Side-chain requirements for a nanobody against a STAS domain protein

The site on this STAS domain-containing protein from Paraconexibacter antarcticus is largely helical and aliphatic, with a few polar and charged groups. A binder must cover that nonpolar surface without burying a charge or a hydrogen-bonding group that lacks a partner. All structures and binding effects below are model predictions, and experiments could give different results.

Target sequence: MRPGEFRTDLEKFDARTHVLRCFGELDITSMLMCRQAVMQVTAPCLVLDLRELSFLDSSGIAVLLIAQRRHRGGRLATCVSPGGRVARILALAGLEPALGVSPSIAGALAALSPADGTPHPADLDLPPA

Starting nanobody (VHH): EVQLVESGGGLVQAGGSLRLSCAASGSSSRFLNSRWYRQAPGKQRELVASIIINGIKNYVDSVKGRFTISRDNAENTLYLQMNSLKPEDTAVYYCWDFVARDPFRYYWGQGTQVTVSS

This is the structural model for those sequences.
């Protein structure tokens, strides 16, 4: 795998939870690919695994907020490497509670609120202003 | 270069109100997290209120129901509406803003004095 190349991997952990792993740099050049991966999630609960993300800027944060809007009510958790750059950015941005930040996948899975079914996102979402 | 300038502080009687403003000048950066801090004499600086980019607001327990943080993105200005002021609210109030870019940038204002007399 080439260093810095952005890619994602989607794991269907179970019927109610998917894990989306992101690698490389999440910025203006990769945000559309990441957004497409988020939009392919059909489970009500999502774990974003960002431990292998090497860079994150405001364009990337916009994608994380899209994921949060799709998985509201404690249905999103986000795993980051403790003390890493991404962890610090999310802390300074004040997004740790909204993204359910955890230092491990096990912690992220444990933090998810229980959810049933797969509500259709379009029926539940209003476009933001 | 972004500069943060607070205004609206002053002397007010207990039970009164003040509205603090923090105007950001310079580049048109998108702020991800905006905060008000305060520091009373001899005390550590404490977080008072925050508003993040998705609009979620948080307050320290001692000001809940009395203070309201808001932001006007068109005017690039952060506000703190302070009602039902108490002598314990006497402090220098500082604004703080974070913008995620390469490298990371966050900014402090220089502070505005709020004094609440009994």
């Amino acid at each position: 795998m080439r260093p810095g190349e952005f890619r994602t991997d989607l794991e269907k952990f179970d019927a109610r939870t998917h894990v989306l792993r992101c690698f490389g740099e999440l910025d203006i050049t990769s945000m559309l690919m990441c957004r497409q991966a988020v939009m392919q999630v059909t489970a009500p609960c999502l774990v974003l695994d960002l431990r292998e993300l090497s860079f994150l800027d405001s364009s990337g944060i916009a994608v994380l907020l899209i994921a949060q809007r799709r998985h509201r009510g404690g249905r999103l958790a986000t795993c980051v490497s403790p003390g890493g750059r991404v962890a610090r950015i999310l802390a300074l941005a004040g997004l740790e509670p909204a993204l359910g930040v955890s230092p491990s996948i096990a912690g992220a899975l444990a933090a998810l609120s229980p959810a049933d079914g797969t509500p259709h996102p379009a029926d539940l979402d209003l476009p933001p202003a | 270069e972004v500069q943060l300038v607070e205004s609206g502080g002053g002397l007010v009687q207990a039970g009164g109100s003040l509205r603090l403003s923090c105007a950001a000048s310079g580049s048109s950066s998108r702020f991800l997290n905006s905060r008000w801090y305060r520091q009373a004499p001899g005390k550590q600086r404490e977080l008072v209120a925050s508003i993040i980019i998705n609009g979620i607001k948080n307050y320290v327990d001692s000001v809940k129901g009395r203070f309201t943080i808001s932001r006007d993105n068109a005017e690039n200005t952060l506000y703190l509406q302070m009602n039902s002021l108490k002598p314990e609210d006497t402090a220098v109030y500082y604004c703080w803003d974070f913008v995620a870019r390469d490298p990371f940038r966050y900014y402090w204002g220089q502070g505005t004095q709020v004094t609440v007399s009994s």

Residues are numbered sequentially along each chain, not by an antibody scheme. All mutations are in the nanobody, and each candidate is made from and compared with the current lead, initially the starting design.

1. Asp102Gly removes a CDR3 side chain that lies against target Phe55. The mutation is predicted to be strongly beneficial, and the candidate becomes the current lead. Gly102 makes no stable contact, but binder Phe104 gains contacts with target Asp57, Ser58 and Ile61. Greater loop freedom, or loss of a negative charge near Asp57, may let that ring settle.

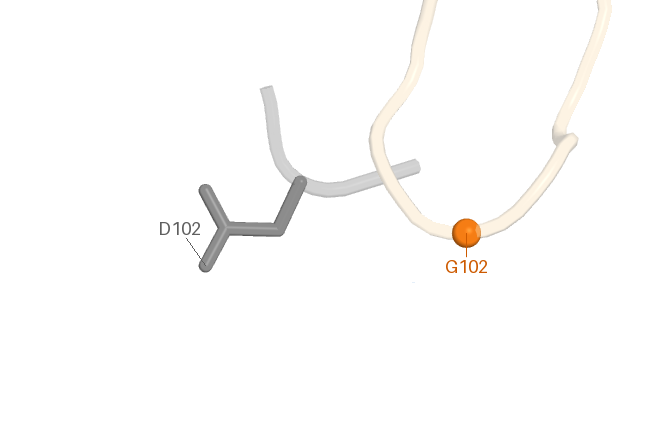
Asp102Gly, with the old binder overlaid on the new pose and no target residue near enough to draw; close-ups show old side chains gray, new ones orange and target residues blue. Dashes in these pictures mark polar contacts in a single prediction; the discussion ignores those that don't recur across predictions.

2. Leu32Ile alters a CDR1 residue that touches target Ile61 and Ala93. The effect is predicted to be neutral, and the lead is unchanged. Ile32 keeps only the Ala93 contact, suggesting that a nonpolar side chain of equal size can do without Ile61.

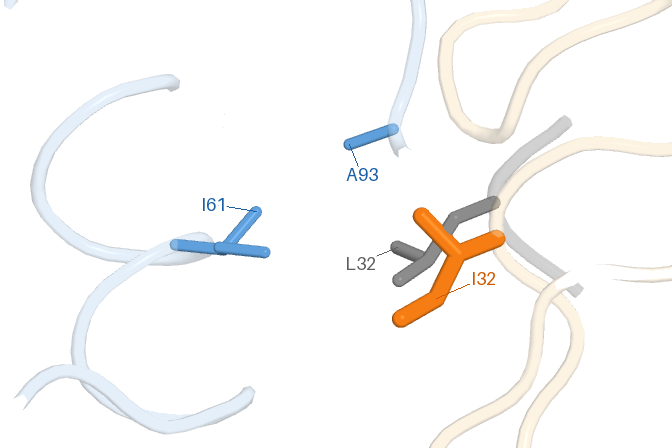
Leu32Ile with target Ile61 and Ala93.

3. Asn33Ile replaces a CDR1 amide that hydrogen-bonds to the backbone of target Leu92 and rests against Ala93. The candidate ranks far lower and is dropped. No reliable binding pose emerges, plausibly because isoleucine cannot supply that hydrogen bond.

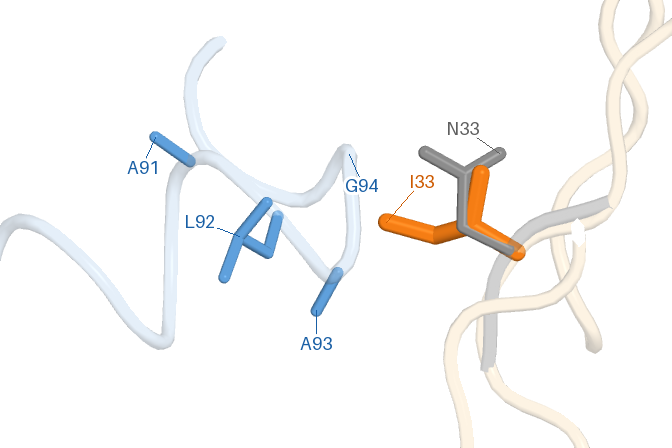
Asn33Ile, overlaid on the earlier pose, with target Ala91 through Gly94.

4. Asn33Arg puts a long, charged side chain in place of the same partner of target Leu92 and Ala93. This is predicted to be highly deleterious, so Asn33 stays. The complex cannot be modelled with confidence. Arginine can donate hydrogen bonds, but is probably too long to reproduce the asparagine geometry.

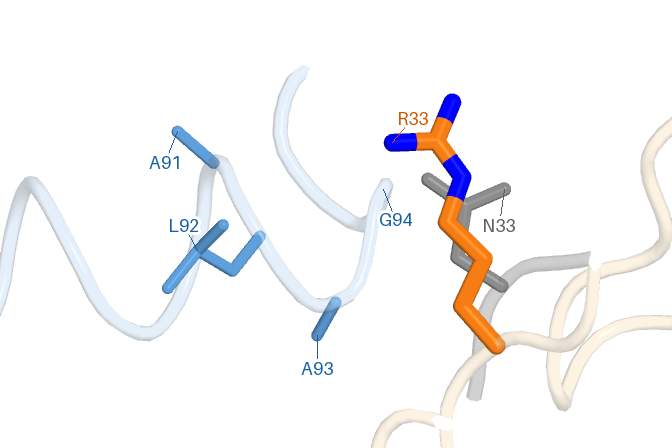
Asn33Arg with target Ala91 through Gly94.

5. Arg30Glu reverses the charge of a CDR1 residue that contacts Ala129, at the target's C-terminus. The candidate ranks about level with the lead and is not adopted. Glu30 only grazes target Ser58, and the sign of the charge here seems to matter little.

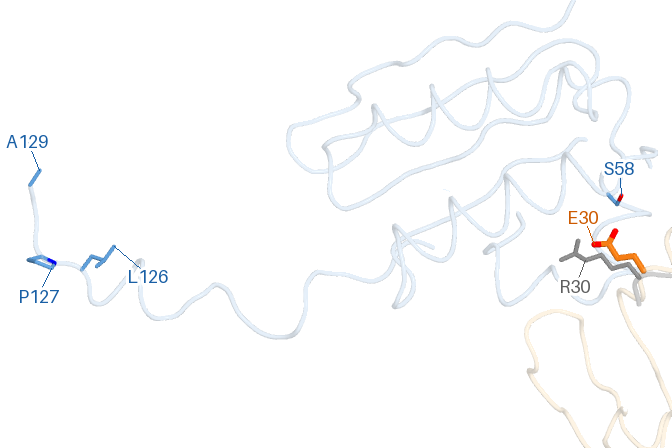
Arg30Glu with target Ser58, Leu126, Pro127 and Ala129.

6. Leu32Ala shortens the side chain that meets target Ile61 and Ala93. The result is far inferior by the score, and leucine is retained. The binder's placement becomes uncertain. Since isoleucine is tolerated, the likely cause is lost nonpolar bulk.

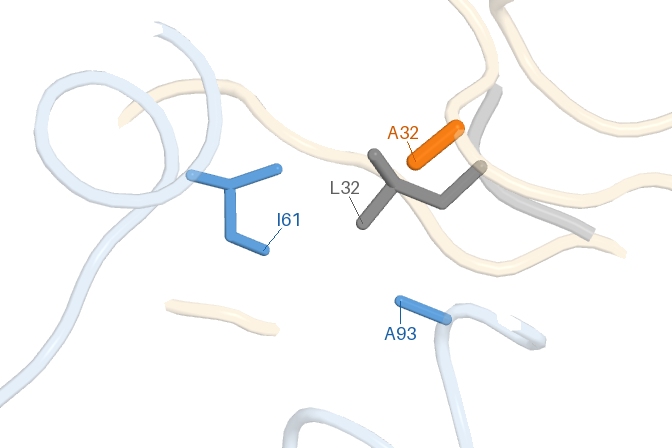
Leu32Ala with target Ile61 and Ala93.

7. Phe98Gly removes a CDR3 ring that covers target Leu92 and Ala93. The mutation is predicted to be very harmful and is discarded. No dependable pose is found, consistent with the ring being central to the hydrophobic interface, although glycine may also loosen the loop.

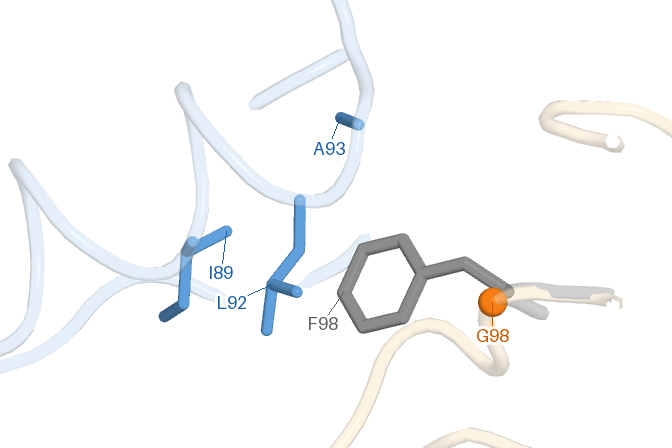
Phe98Gly, overlaid on the earlier pose, with target Ile89, Leu92 and Ala93.

8. Ala100Leu enlarges a CDR3 residue that just brushes target Ser58. The candidate ranks lower, so alanine stays. Leu100 does make fuller contact with Ser58, which leaves the decline unexplained by contacts alone. A bulky nonpolar group may sit poorly beside this polar residue.

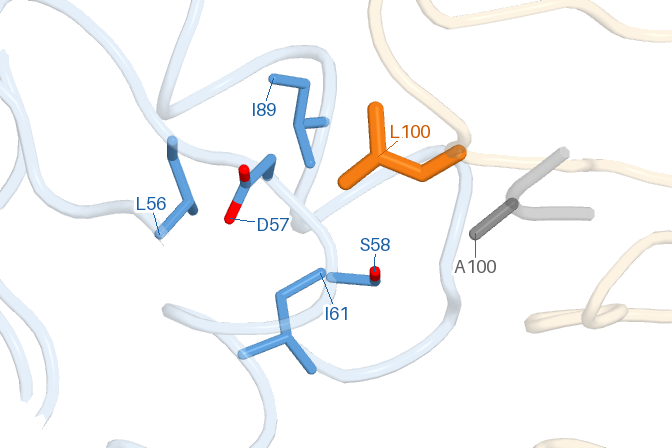
Ala100Leu with target Leu56, Asp57, Ser58, Ile61 and Ile89.

9. Asn33Ser and Ile52Asn are made together. Binder Asn33 bonds to the target Leu92 backbone and touches Ala93, while Ile52 in CDR2 lies on target Gly94. The pair is predicted to be strongly deleterious and is not kept. Ser33 still touches Ala93 but loses the hydrogen bond, and Asn52 forms one to the Gly94 backbone. The new bond apparently does not compensate, though the two effects cannot be separated.

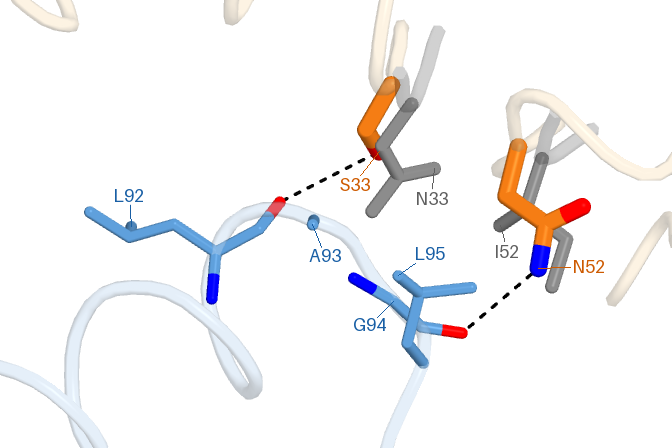
Asn33Ser and Ile52Asn with target Leu92 through Leu95.

10. Arg30Ile substitutes a branched hydrocarbon for the arginine beside target Ala129. The candidate is superior by the score and becomes the current lead. Ile30 only skims target Ser58 and Pro128, while binder Phe98 gains a contact with target Ile89. Given that glutamate is neutral here, removing the charge or adding β-branching may help the neighboring loops seat.

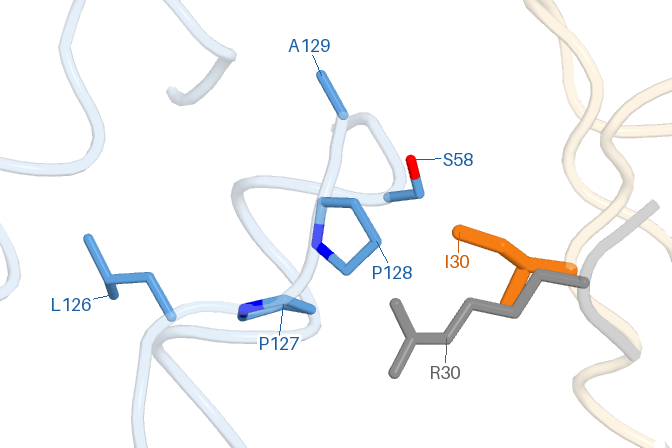
Arg30Ile with target Ser58 and Leu126 through Ala129.

11. Leu32Val shrinks the residue against target Ile61 and Ala93, and Ile52Phe enlarges the one against target Gly94. Together they rank far lower, leaving the lead as it is. The model yields no trustworthy arrangement of the two chains. Valine may be too small, as alanine seems to be, or the ring may crowd Gly94; neither mutation is tested alone.

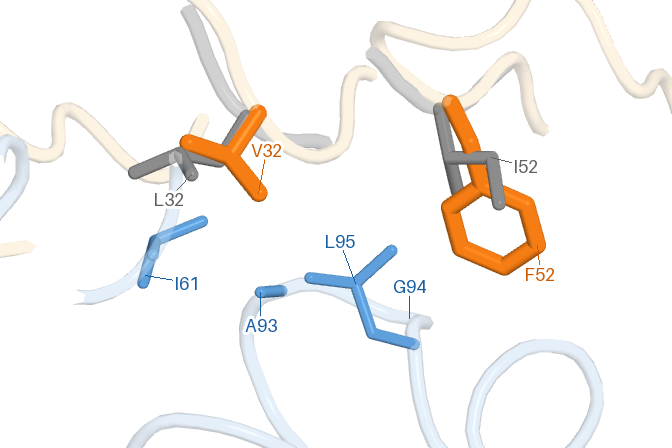
Leu32Val and Ile52Phe, overlaid on the earlier pose, with target Ile61, Ala93, Gly94 and Leu95.

12. Asn54Ile in CDR2 and Tyr106Glu in CDR3 replace residues in marginal contact with target Ala98 and Leu92, respectively. The combination is predicted to be helpful, and both mutations enter the current lead. Ile54 reaches target Leu65, and Glu106 lies against Leu92 and forms a salt bridge with target Arg88. Binder Leu32 loses its contact with target Ile61. Either the added nonpolar contact or the ion pair could account for the gain.

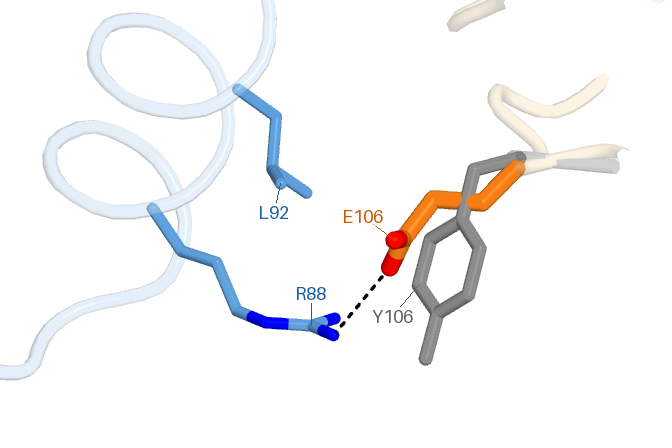
Tyr106Glu, one of the two mutations, with target Arg88 and Leu92.

13. Glu106Met removes the charge from the residue that pairs with target Arg88 and touches Leu92. The change is predicted to be harmless but brings no gain, so glutamate stays. Met106 keeps the Leu92 contact without the salt bridge. The ion pair thus appears dispensable, and the preceding gain may owe more to Ile54 or to packing against Leu92.

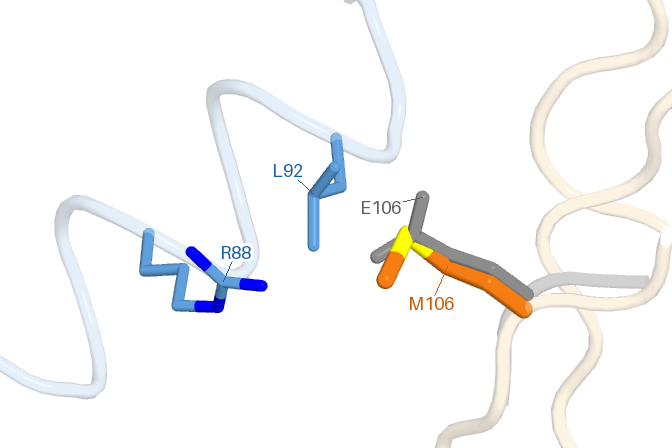
Glu106Met with target Arg88 and Leu92.

14. Ser28Gly trims a CDR1 residue that has no persistent target contact. The predicted effect is neutral, and serine is kept. Gly28 makes no lasting contact either, as befits a position outside the interface.

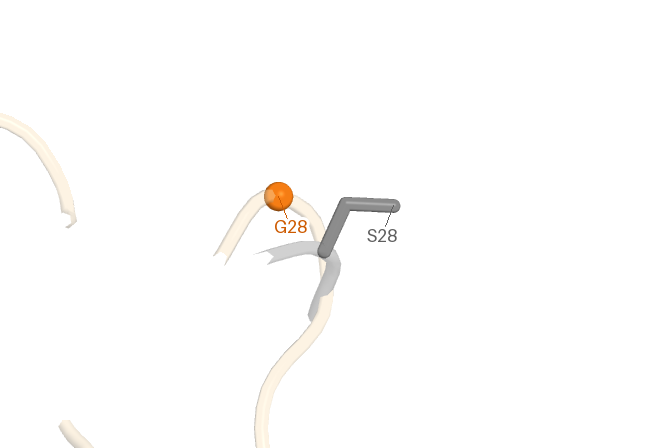
Ser28Gly, with no target residue near enough to draw.

15. Arg35Gly and Phe98Pro alter a CDR1 residue that lightly touches target Ala91 and Leu92, and the ring spanning target Ile89, Leu92 and Ala93. This candidate is far inferior by the score and is set aside. Its binding mode is unresolved. Loss of the ring could suffice, judging from Phe98Gly, but proline's backbone constraint and the missing arginine may contribute.

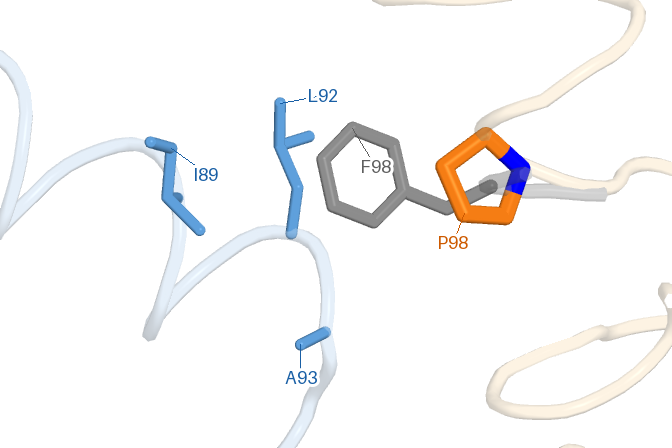
Phe98Pro, one of the two mutations, overlaid on the earlier pose with target Ile89, Leu92 and Ala93.

16. Asn33Tyr exchanges the amide at target Leu92 and Ala93 for a phenol. The candidate ranks far lower and is not carried forward. No well-defined complex is predicted, probably because the ring holds its hydroxyl too far out to replace the backbone hydrogen bond.

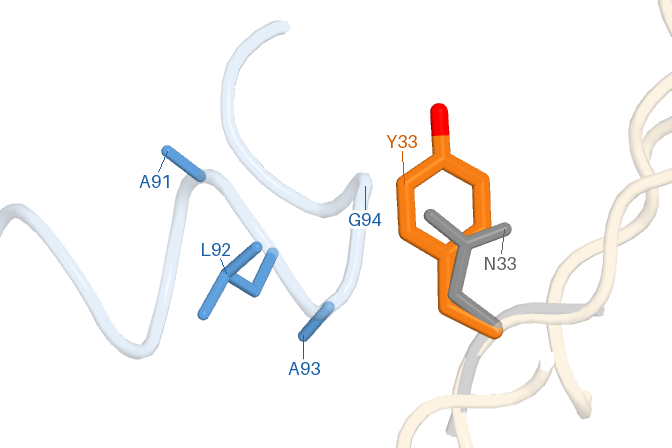
Asn33Tyr, overlaid on the earlier pose, with target Ala91 through Gly94.

17. Asn33Trp places an indole at this same contact with target Leu92 and Ala93. It is predicted to be severely deleterious, and asparagine remains. Again the model cannot place the binder with confidence. Taken together, the substitutions suggest that this position needs both the size and the hydrogen-bond geometry of asparagine.

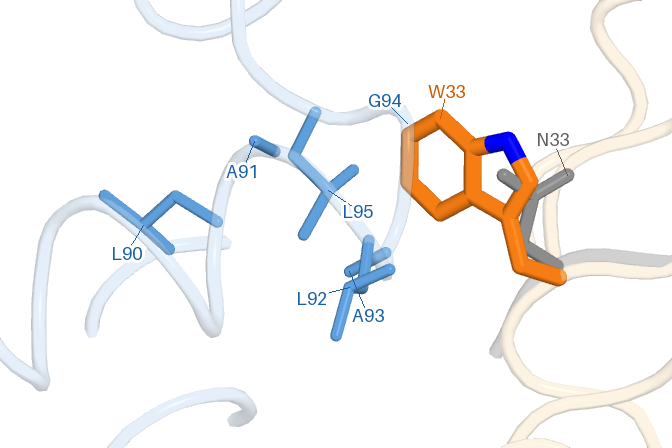
Asn33Trp, overlaid on the earlier pose, with target Leu90 through Leu95.

The best design overall is candidate 12, which carries Arg30Ile, Asn54Ile, Asp102Gly and Tyr106Glu. It ranks far higher than the starting nanobody, and its interface is predicted with confidence.

Final sequence: EVQLVESGGGLVQAGGSLRLSCAASGSSSIFLNSRWYRQAPGKQRELVASIIIIGIKNYVDSVKGRFTISRDNAENTLYLQMNSLKPEDTAVYYCWDFVARGPFREYWGQGTQVTVSS

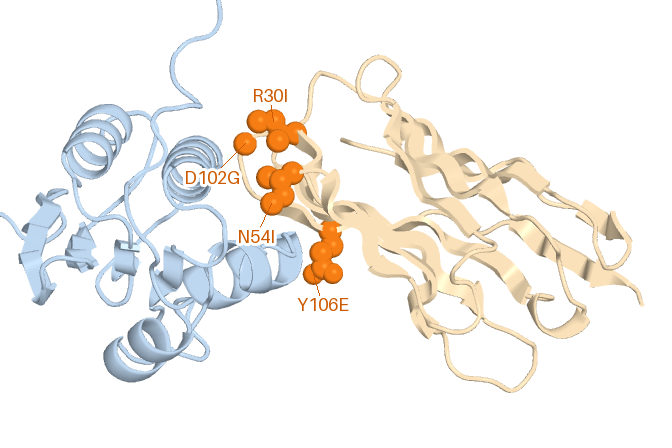
The final complex, with the target pale blue, the binder pale orange and side chains that differ from the start as orange spheres.

The predictions favor a mostly nonpolar interface centered on target Ile89, Leu92 and Ala93, with one precise hydrogen bond from binder Asn33 to the Leu92 backbone. Around it, they favor the Phe98 ring over those three residues and a leucine-sized side chain at binder position 32, against Ala93. Binder Trp96 on target Leu92 and Phe104 on target Asp57, Ser58, Ile61 and Ile89 also form part of the modelled interface, though neither is varied.

At the edges, the preferred binder has glycine at 102 and isoleucine at 30. It also has Ile52 on target Gly94 and Ile54 on target Leu65, both tested only in paired mutations. Position 106 accepts glutamate or methionine against target Leu92, with no evident need for a salt bridge. The predictions argue against replacing Asn33, removing the Phe98 ring, shrinking Leu32 or adding bulk at binder position 100.